# A nanobody on the surface of CheW

The surface this nanobody covers is a patch of β-strands, edged by loops and helical segments, where hydrophobic side chains lie among acidic ones. It belongs to the purine-binding chemotaxis protein CheW from Geoalkalibacter. All structures and binding effects described here are computed, not measured.

Target sequence: MGQILIFGLAGELYGLEIRCVQEVVVASRLHPVPRAPAALLGAINFHGSVVPVLDLGAWLGFPGSARDPRVIVLADAQARLALAVDHIRRIVSPAADEIFSCADAEAAEYCIQAVFHWDGAVVNLLDVARLTASLESLAVG

Starting nanobody: EVQLVESGGGLVQAGESLRLSCAASGSIGSFDLRGWYRQPPGKQREGVAAIKNNGIAGYAESVKGRFAISKANAKNTVYLQMNSLRPEDTAVYYCKVWVNGDDYWGQGTQVTVSS

Modelled complex:
């Protein structure tokens, strides 16, 4: 397992594999997206492309909390999508034997593919494929 | 200070089951994460399973489907049910807990699986 970007959601810590991250950018202006679900905050112009911004905490059912002014733009291979989160923290490199793969229904509900412990905290490794699949079903309507 | 006492290890035949227990002593209200590690002969210690306080469990791929981690919070105890044991599961098994930013290890219990 390579480098992982740590961020916060409603008192929980999540991680995202760096291979899934294109860039972290300041999202000072969001363009409206008509008829979007409430969890889609709007869109940004990212290098000439329209990239929707998802309120990840809201999508996963967490109560409202702080919002980092930056968003995490996912790599094109994953989705044309950016994630708004509570706090972007740091990049870490957990040992592969410290990562525990999750498969139960509750983990899937929160888009958790694995868990690990880092610097005194539990980190939920985000299941990007599951997240993007759930959004594709909603976009159809 | 937290002290961890593993129990339930022993010698079994391939295909049999064992249940390991790890009881924590001391005044601990909750754990952030509890887990099991093992050290096979001549190899580095490796993670086996972990469970969050909310019950979400994770596993190493080599044991997924055969082992189950569970907990009894009222007893400050974590369990590892090991089914369909193989000789490759032979190792010293260690309990590990993470509490308030610290981690604690048990002394280990030997599990030996003969063919």
């Amino acid at each position: 397992m390579g480098q992982i970007l740590i961020f916060g959601l409603a008192g929980e810590l999540y991680g995202l594999e760096i291979r899934c991250v294109q860039e972290v950018v300041v999202a000072s202006r969001l363009h409206p997206v008509p008829r979007a679900p409430a969890a889609l905050l709007g869109a940004i112009n990212f290098h000439g492309s329209v990239v929707p911004v998802l309120d990840l905490g809201a999508w996963l059912g967490f109560p409202g909390s702080a919002r980092d002014p930056r968003v995490i733009v996912l790599a094109d291979a994953q989705a044309r999508l950016a994630l708004a989160v509570d706090h972007i923290r740091r990049i870490v490199s957990p040992a592969a034997d410290e990562i525990f793969s999750c498969a139960d229904a509750e983990a899937a509900e929160y888009c958790i593919q694995a868990v690990f412990h880092w610097d005194g905290a539990v980190v939920n490794l985000l299941d990007v494929a599951r997240l993007t699949a759930s959004l594709e079903s909603l976009a159809v309507g | 200070e937290v002290q961890l006492v593993e129990s339930g290890g022993g010698l079994v035949q391939a295909g049999e089951s064992l249940r390991l227990s790890c009881a924590a002593s001391g005044s601990i209200g909750s754990f952030d994460l509890r887990g099991w590690y093992r050290q096979p002969p001549g190899k580095q210690r490796e993670g086996v399973a972990a469970i969050k306080n909310n019950g979400i469990a994770g596993y190493a791929e080599s044991v997924k489907g055969r082992f189950a981690i569970s907990k009894a919070n009222a007893k400050n105890t974590v369990y590892l049910q090991m089914n369909s044991l193989r000789p490759e599961d032979t190792a010293v098994y260690y309990c590990k807990v993470w509490v308030n930013g610290d981690d604690y290890w048990g002394q280990g219990t030997q599990v030996t699986v003969s063919s």

Residues are numbered sequentially along each chain, not by an antibody scheme. Each mutant is made from the current lead, the best design so far, and compared with it.

## The base of CDR3

What does shortening a lysine with K96S do? The edit is predicted to be neutral, and the starting design remains the current lead. Binder K96 only grazes target E98, and serine has no lasting contact. Binder Y37 also loses its hydrogen bond to target E98, and binder K52 its packing against target V115, at little apparent cost.

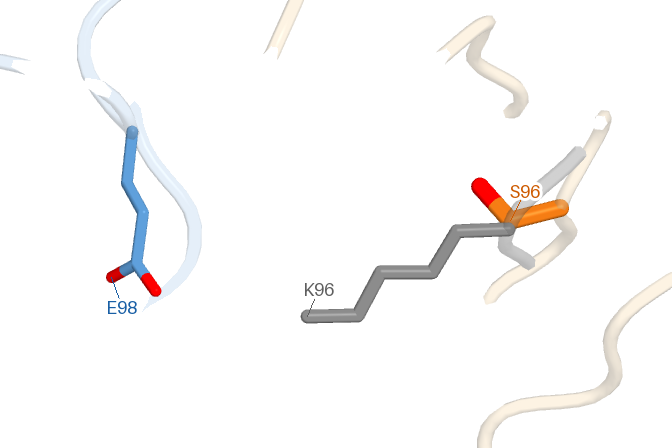
K96S beside target E98, with the old side chain in gray, the new one in orange and the target in blue. The close-ups each come from a single predicted structure, whose polar contacts are dashed; the text counts only contacts that most of the models share.

## CDR2 and the neighboring loops

What if two glycines gain side chains, through G58D in CDR2 and G101N in CDR3? The pair is predicted to be strongly deleterious. Binder G58 lies lightly against target F100, S101 and C102, while binder G101 skims target G120. The mutant cannot be placed reliably on CheW. Aspartate may crowd the target strand, but neither edit is tested alone.

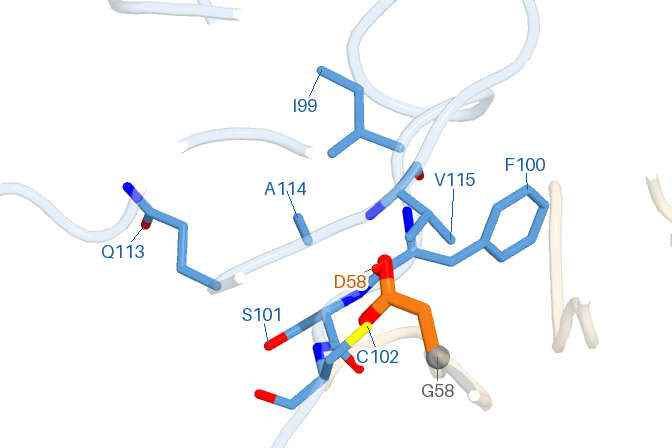
G58D laid onto the earlier design's pose, near target F100, S101, C102 and V115.

How does a positive charge in CDR2, N54K, fare? It is predicted to be deleterious. The asparagine has only marginal contact with target E106, whereas lysine forms a salt bridge with target E12. That pairing looks attractive, so the contacts do not explain the loss.

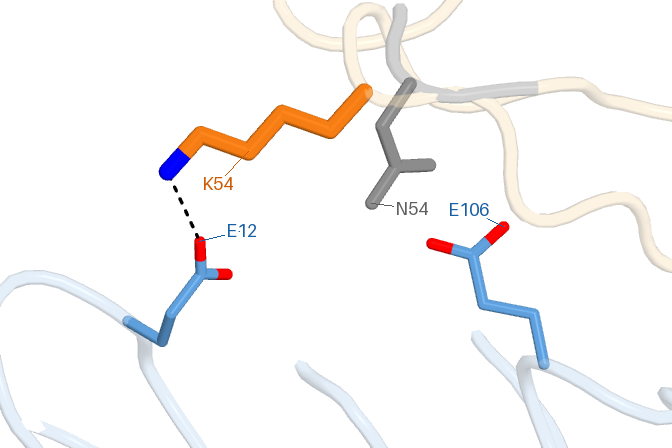
N54K with target E12 and E106.

What happens when I56W puts a large aromatic group in CDR2? The prediction is a deleterious change. Binder I56 rests against target E106 and A107, on a helical segment. Tryptophan keeps both contacts, hydrogen-bonds to E106 and reaches target Y110 and I112. Its bulk may be awkward to accommodate, although the contacts reveal no penalty.

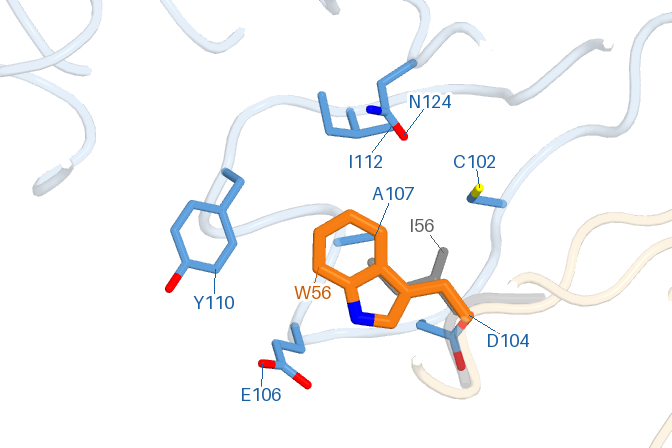
I56W among target E106, A107, Y110 and I112.

What about a smaller ring, I56F, together with G101E in CDR3? This mutant is also predicted to be deleterious. Phenylalanine retains the isoleucine's contacts with target E106 and A107 and adds I112. The glutamate, like the glycine before it, only brushes target G120. This mutant alone cannot separate the two effects.

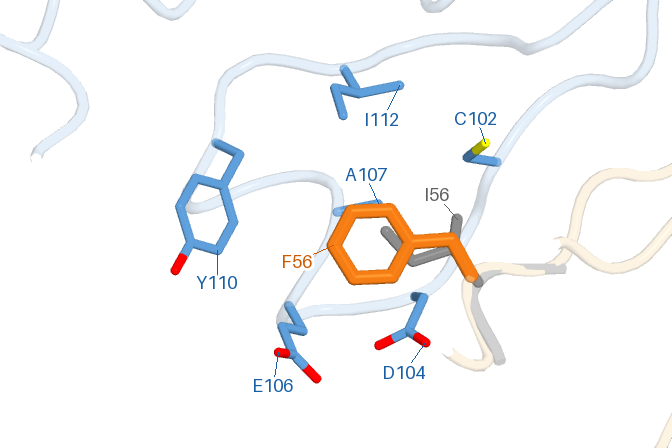
I56F with target E106, A107 and I112.

How does the binder respond to L33G in CDR1 plus N54P in CDR2? The combination is predicted to be strongly deleterious. In the current lead, L33 leans on target V122 and N54 just reaches target E106, but the mutant has no dependable binding position. Glycine removes a hydrophobic side chain and proline restricts the backbone, so either could be responsible.

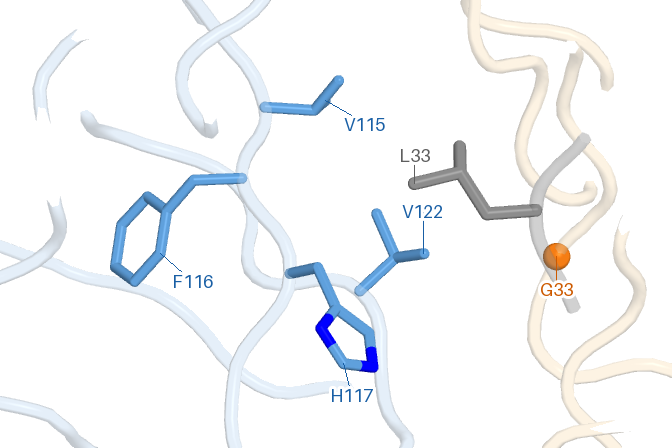
L33G near target V115, F116, H117 and V122.

What does I56F do by itself? Its predicted effect is strongly deleterious. Where isoleucine sits against target E106 and A107, phenylalanine now leaves the whole docking arrangement uncertain. The loss is milder when G101E accompanies it, which suggests that the glutamate partly compensates in that pairing.

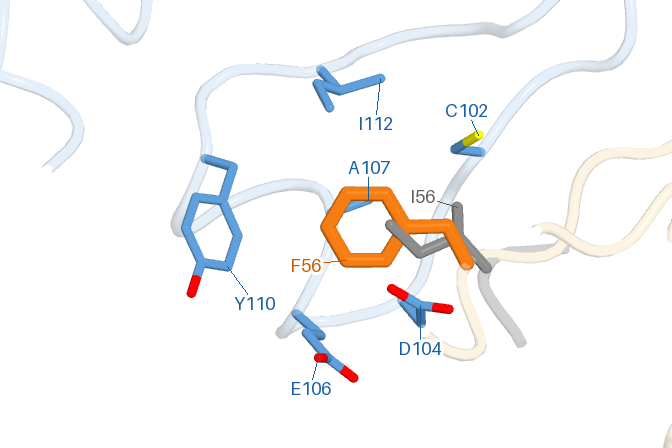
I56F near target C102, E106, A107 and I112.

What follows from A57Y, at the next CDR2 position? This edit is predicted to be strongly deleterious too. The alanine makes faint contact with target S101, C102 and D104, and with tyrosine no trustworthy complex emerges. The ring may need more room than this spot offers.

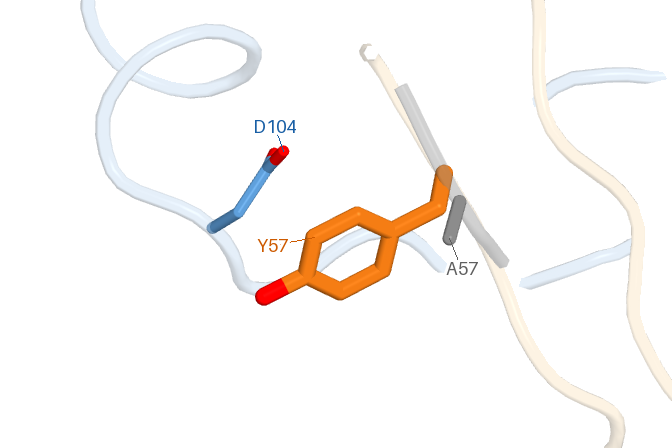
A57Y beside target D104.

How does a polar side chain, I56Q, compare with isoleucine? It is predicted to be strongly deleterious. Glutamine stays against target A107 but gives up the packing with E106, and binder K52 loses its salt bridge to target E12. Alongside the aromatic mutants, this suggests that position 56 suits a compact, branched hydrophobic group.

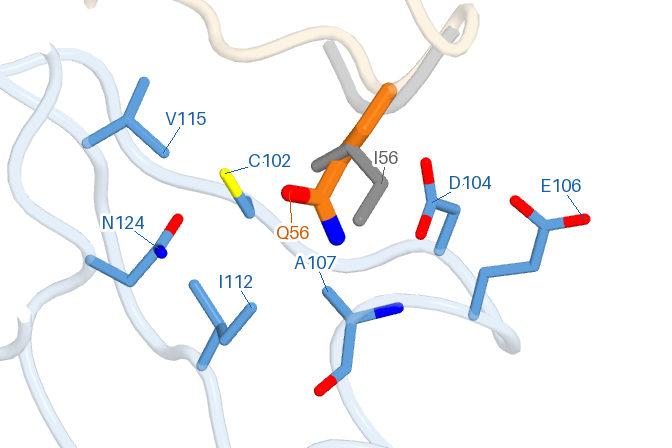
I56Q with target E106, A107 and I112.

What comes of combining L33R in CDR1 with A50Y in CDR2? Together they are predicted to be strongly deleterious. Binder L33 and A50 make hydrophobic contacts with target V122 and F100, respectively, while the mutant's placement is unresolved. A charge beside the valine or a bulky ring against the phenylalanine could each be the cause.

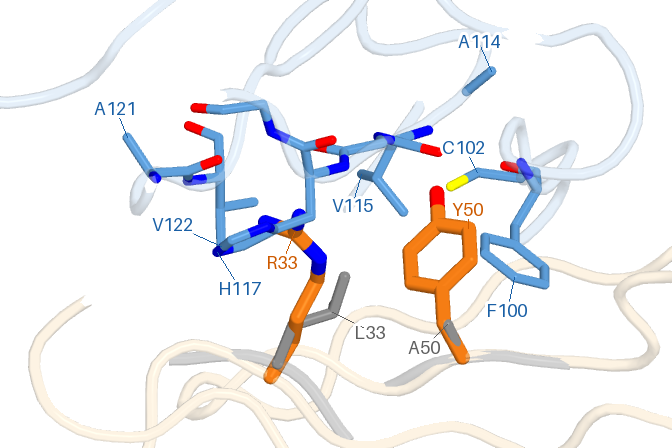
L33R and A50Y laid onto the earlier design's pose, near target F100, V115, H117 and V122.

How does a negative charge in CDR2, N54D, fare? It is predicted to be beneficial, and this mutant becomes the current lead. The asparagine's slight contact with target E106 gives way to an aspartate close to that same acidic residue. Like charges should repel, so the contacts do not account for the gain. Simple charge matching would have favored lysine over aspartate here, the reverse of the predictions.

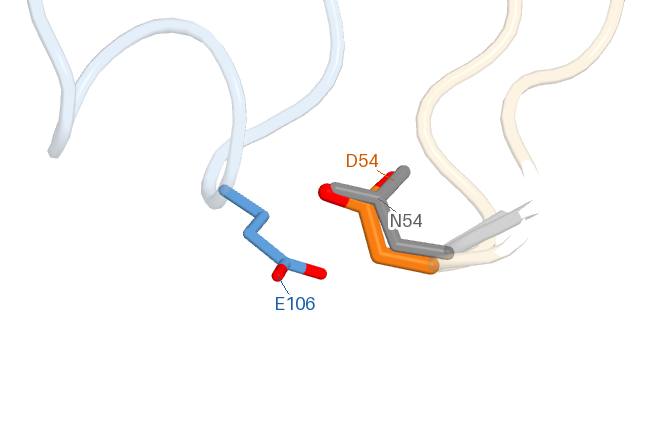
N54D beside target E106.

## CDR3 and CDR1 around target H117

With N54D in place, what does W98Q do in CDR3? The edit is predicted to be strongly deleterious. Binder W98 hydrogen-bonds to target H117 and lies against both H117 and G120. With glutamine, the binder finds no convincing orientation. Glutamine can still form hydrogen bonds, so the broad ring is probably what is missed.

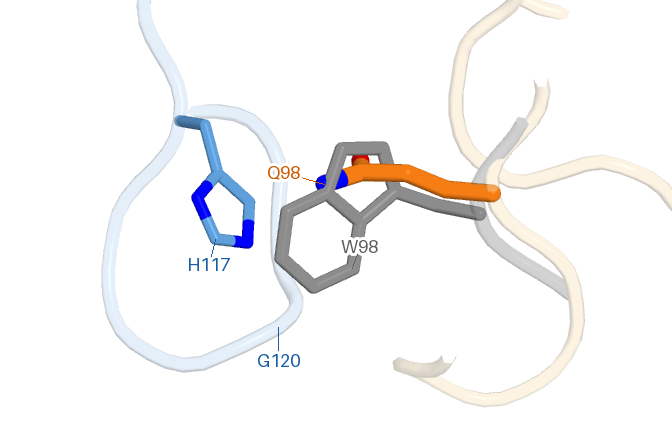
W98Q with target H117 and G120.

What if the adjacent CDR3 edits N100G and G101E are made together? The pair is predicted to be beneficial, and both join N54D in the current lead. Binder N100 has no persistent target contact, whereas glycine there lightly meets target H117 and G120. Binder position 101 goes from skimming target G120 to holding a negative charge near target D119.

These contacts do not explain the gain, though glycine may let the loop settle differently. G101E appears helpful alongside I56F, but in this background neither edit is isolated.

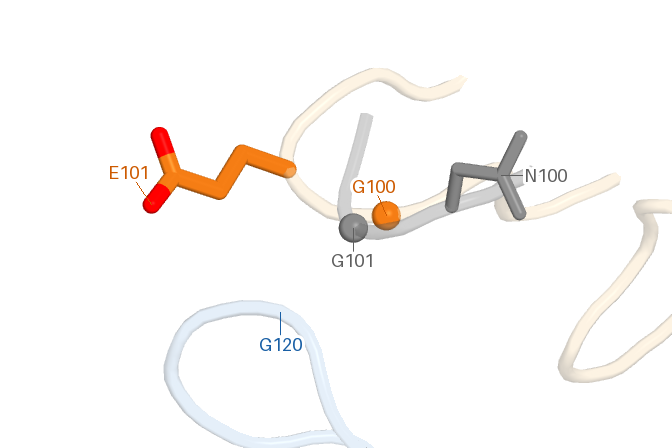
N100G and G101E near target G120.

What is the effect of trading an acid for a hydrophobic residue in CDR1, with D32V? It is predicted to be beneficial and is added to the current lead. The aspartate makes only glancing contact with target G120 and V122, while valine nestles against target H117, G120 and A121. Valine can plausibly cover this patch without the cost of stripping water from a charge.

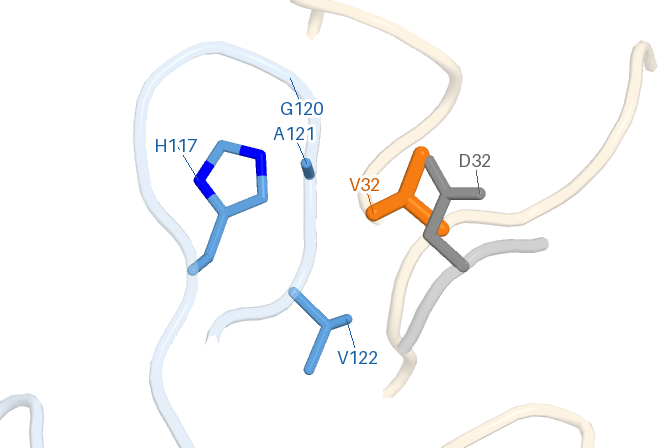
D32V with target H117, G120, A121 and V122.

## CDR2 against the target's strands

What happens when G58L adds a hydrophobic side chain? The mutant is predicted to be strongly deleterious. Leucine turns the glycine's light contacts with target F100, S101 and C102 into close packing and also reaches A114 and V115. However, binder K52 loses its packing against V115, binder E61 loses a hydrogen bond to S101, and binder D54 no longer sits near target E106. The added bulk seems to displace the surrounding interface, which would also fit the mutant containing G58D.

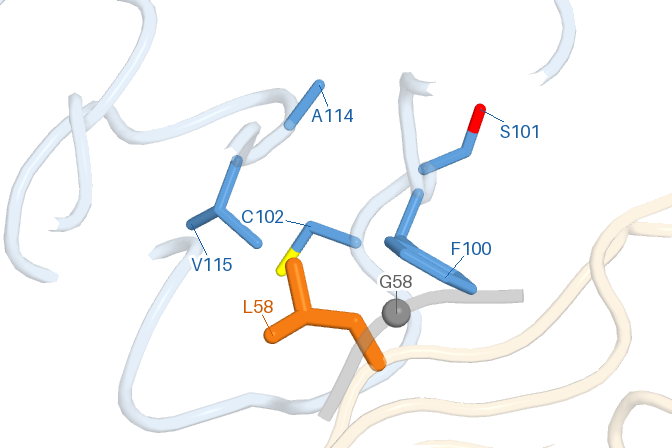
G58L among target F100, S101, C102, A114 and V115.

How does exchanging a lysine for an aromatic residue, K52Y, turn out? It is predicted to be strongly deleterious and is not kept. In the current lead, K52 runs along target V115 and V122 and hydrogen-bonds to target N124. With tyrosine, the complex cannot be modelled with confidence. A rigid ring probably cannot reproduce the fit of a flexible hydrocarbon stem with a polar tip.

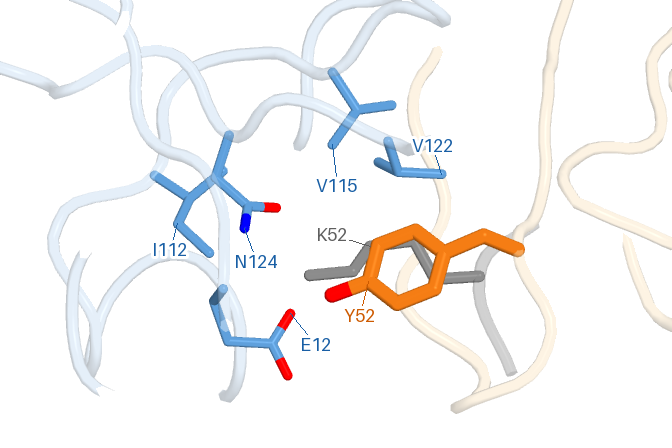
K52Y near target E12, V115, V122 and N124.

## The whole interface

The best design carries D32V, N54D, N100G and G101E. Relative to the start, this combination is predicted to be strongly beneficial, and its interface is modelled with confidence.

Final nanobody: EVQLVESGGGLVQAGESLRLSCAASGSIGSFVLRGWYRQPPGKQREGVAAIKNDGIAGYAESVKGRFAISKANAKNTVYLQMNSLRPEDTAVYYCKVWVGEDDYWGQGTQVTVSS

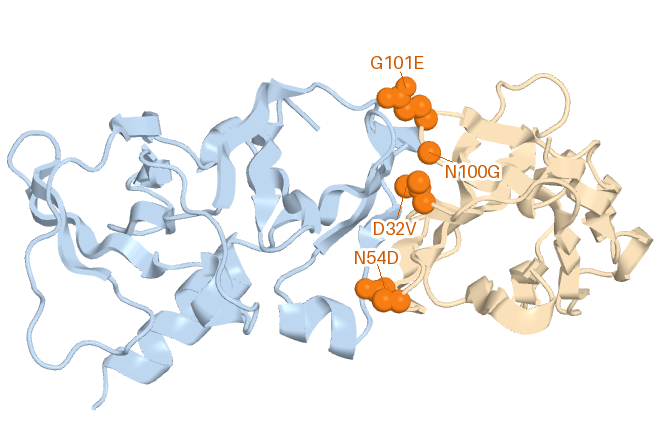
The final complex, with CheW in pale blue, the nanobody in pale orange and the side chains that differ from the start as orange spheres.

The predictions favor a binder that covers target H117 and the stretch from G120 to V122 with hydrophobic side chains: valine at 32, leucine at 33 and tryptophan, which also hydrogen-bonds, at 98. In CDR2 they favor lysine at 52 across target V115, V122 and N124, isoleucine at 56 against target E106 and A107, and small residues at 57, 58 and probably 50. The evidence for positions 33 and 50 comes only from paired edits. Binder Y37 rests on target F100, and binder Y59 (through its backbone), E61 and K64 hydrogen-bond to target S101, though no mutant tests these positions.

The predictions also favor aspartate at binder position 54 and the glycine–glutamate pair at 100 and 101, despite nearby target acids. They disfavor bulk along the strand from target F100 to C102, aromatic rings or glutamine at binder position 56, and the replacements tried for binder K52 and W98. On this surface, extra contacts or a new salt bridge do not by themselves mean stronger predicted binding.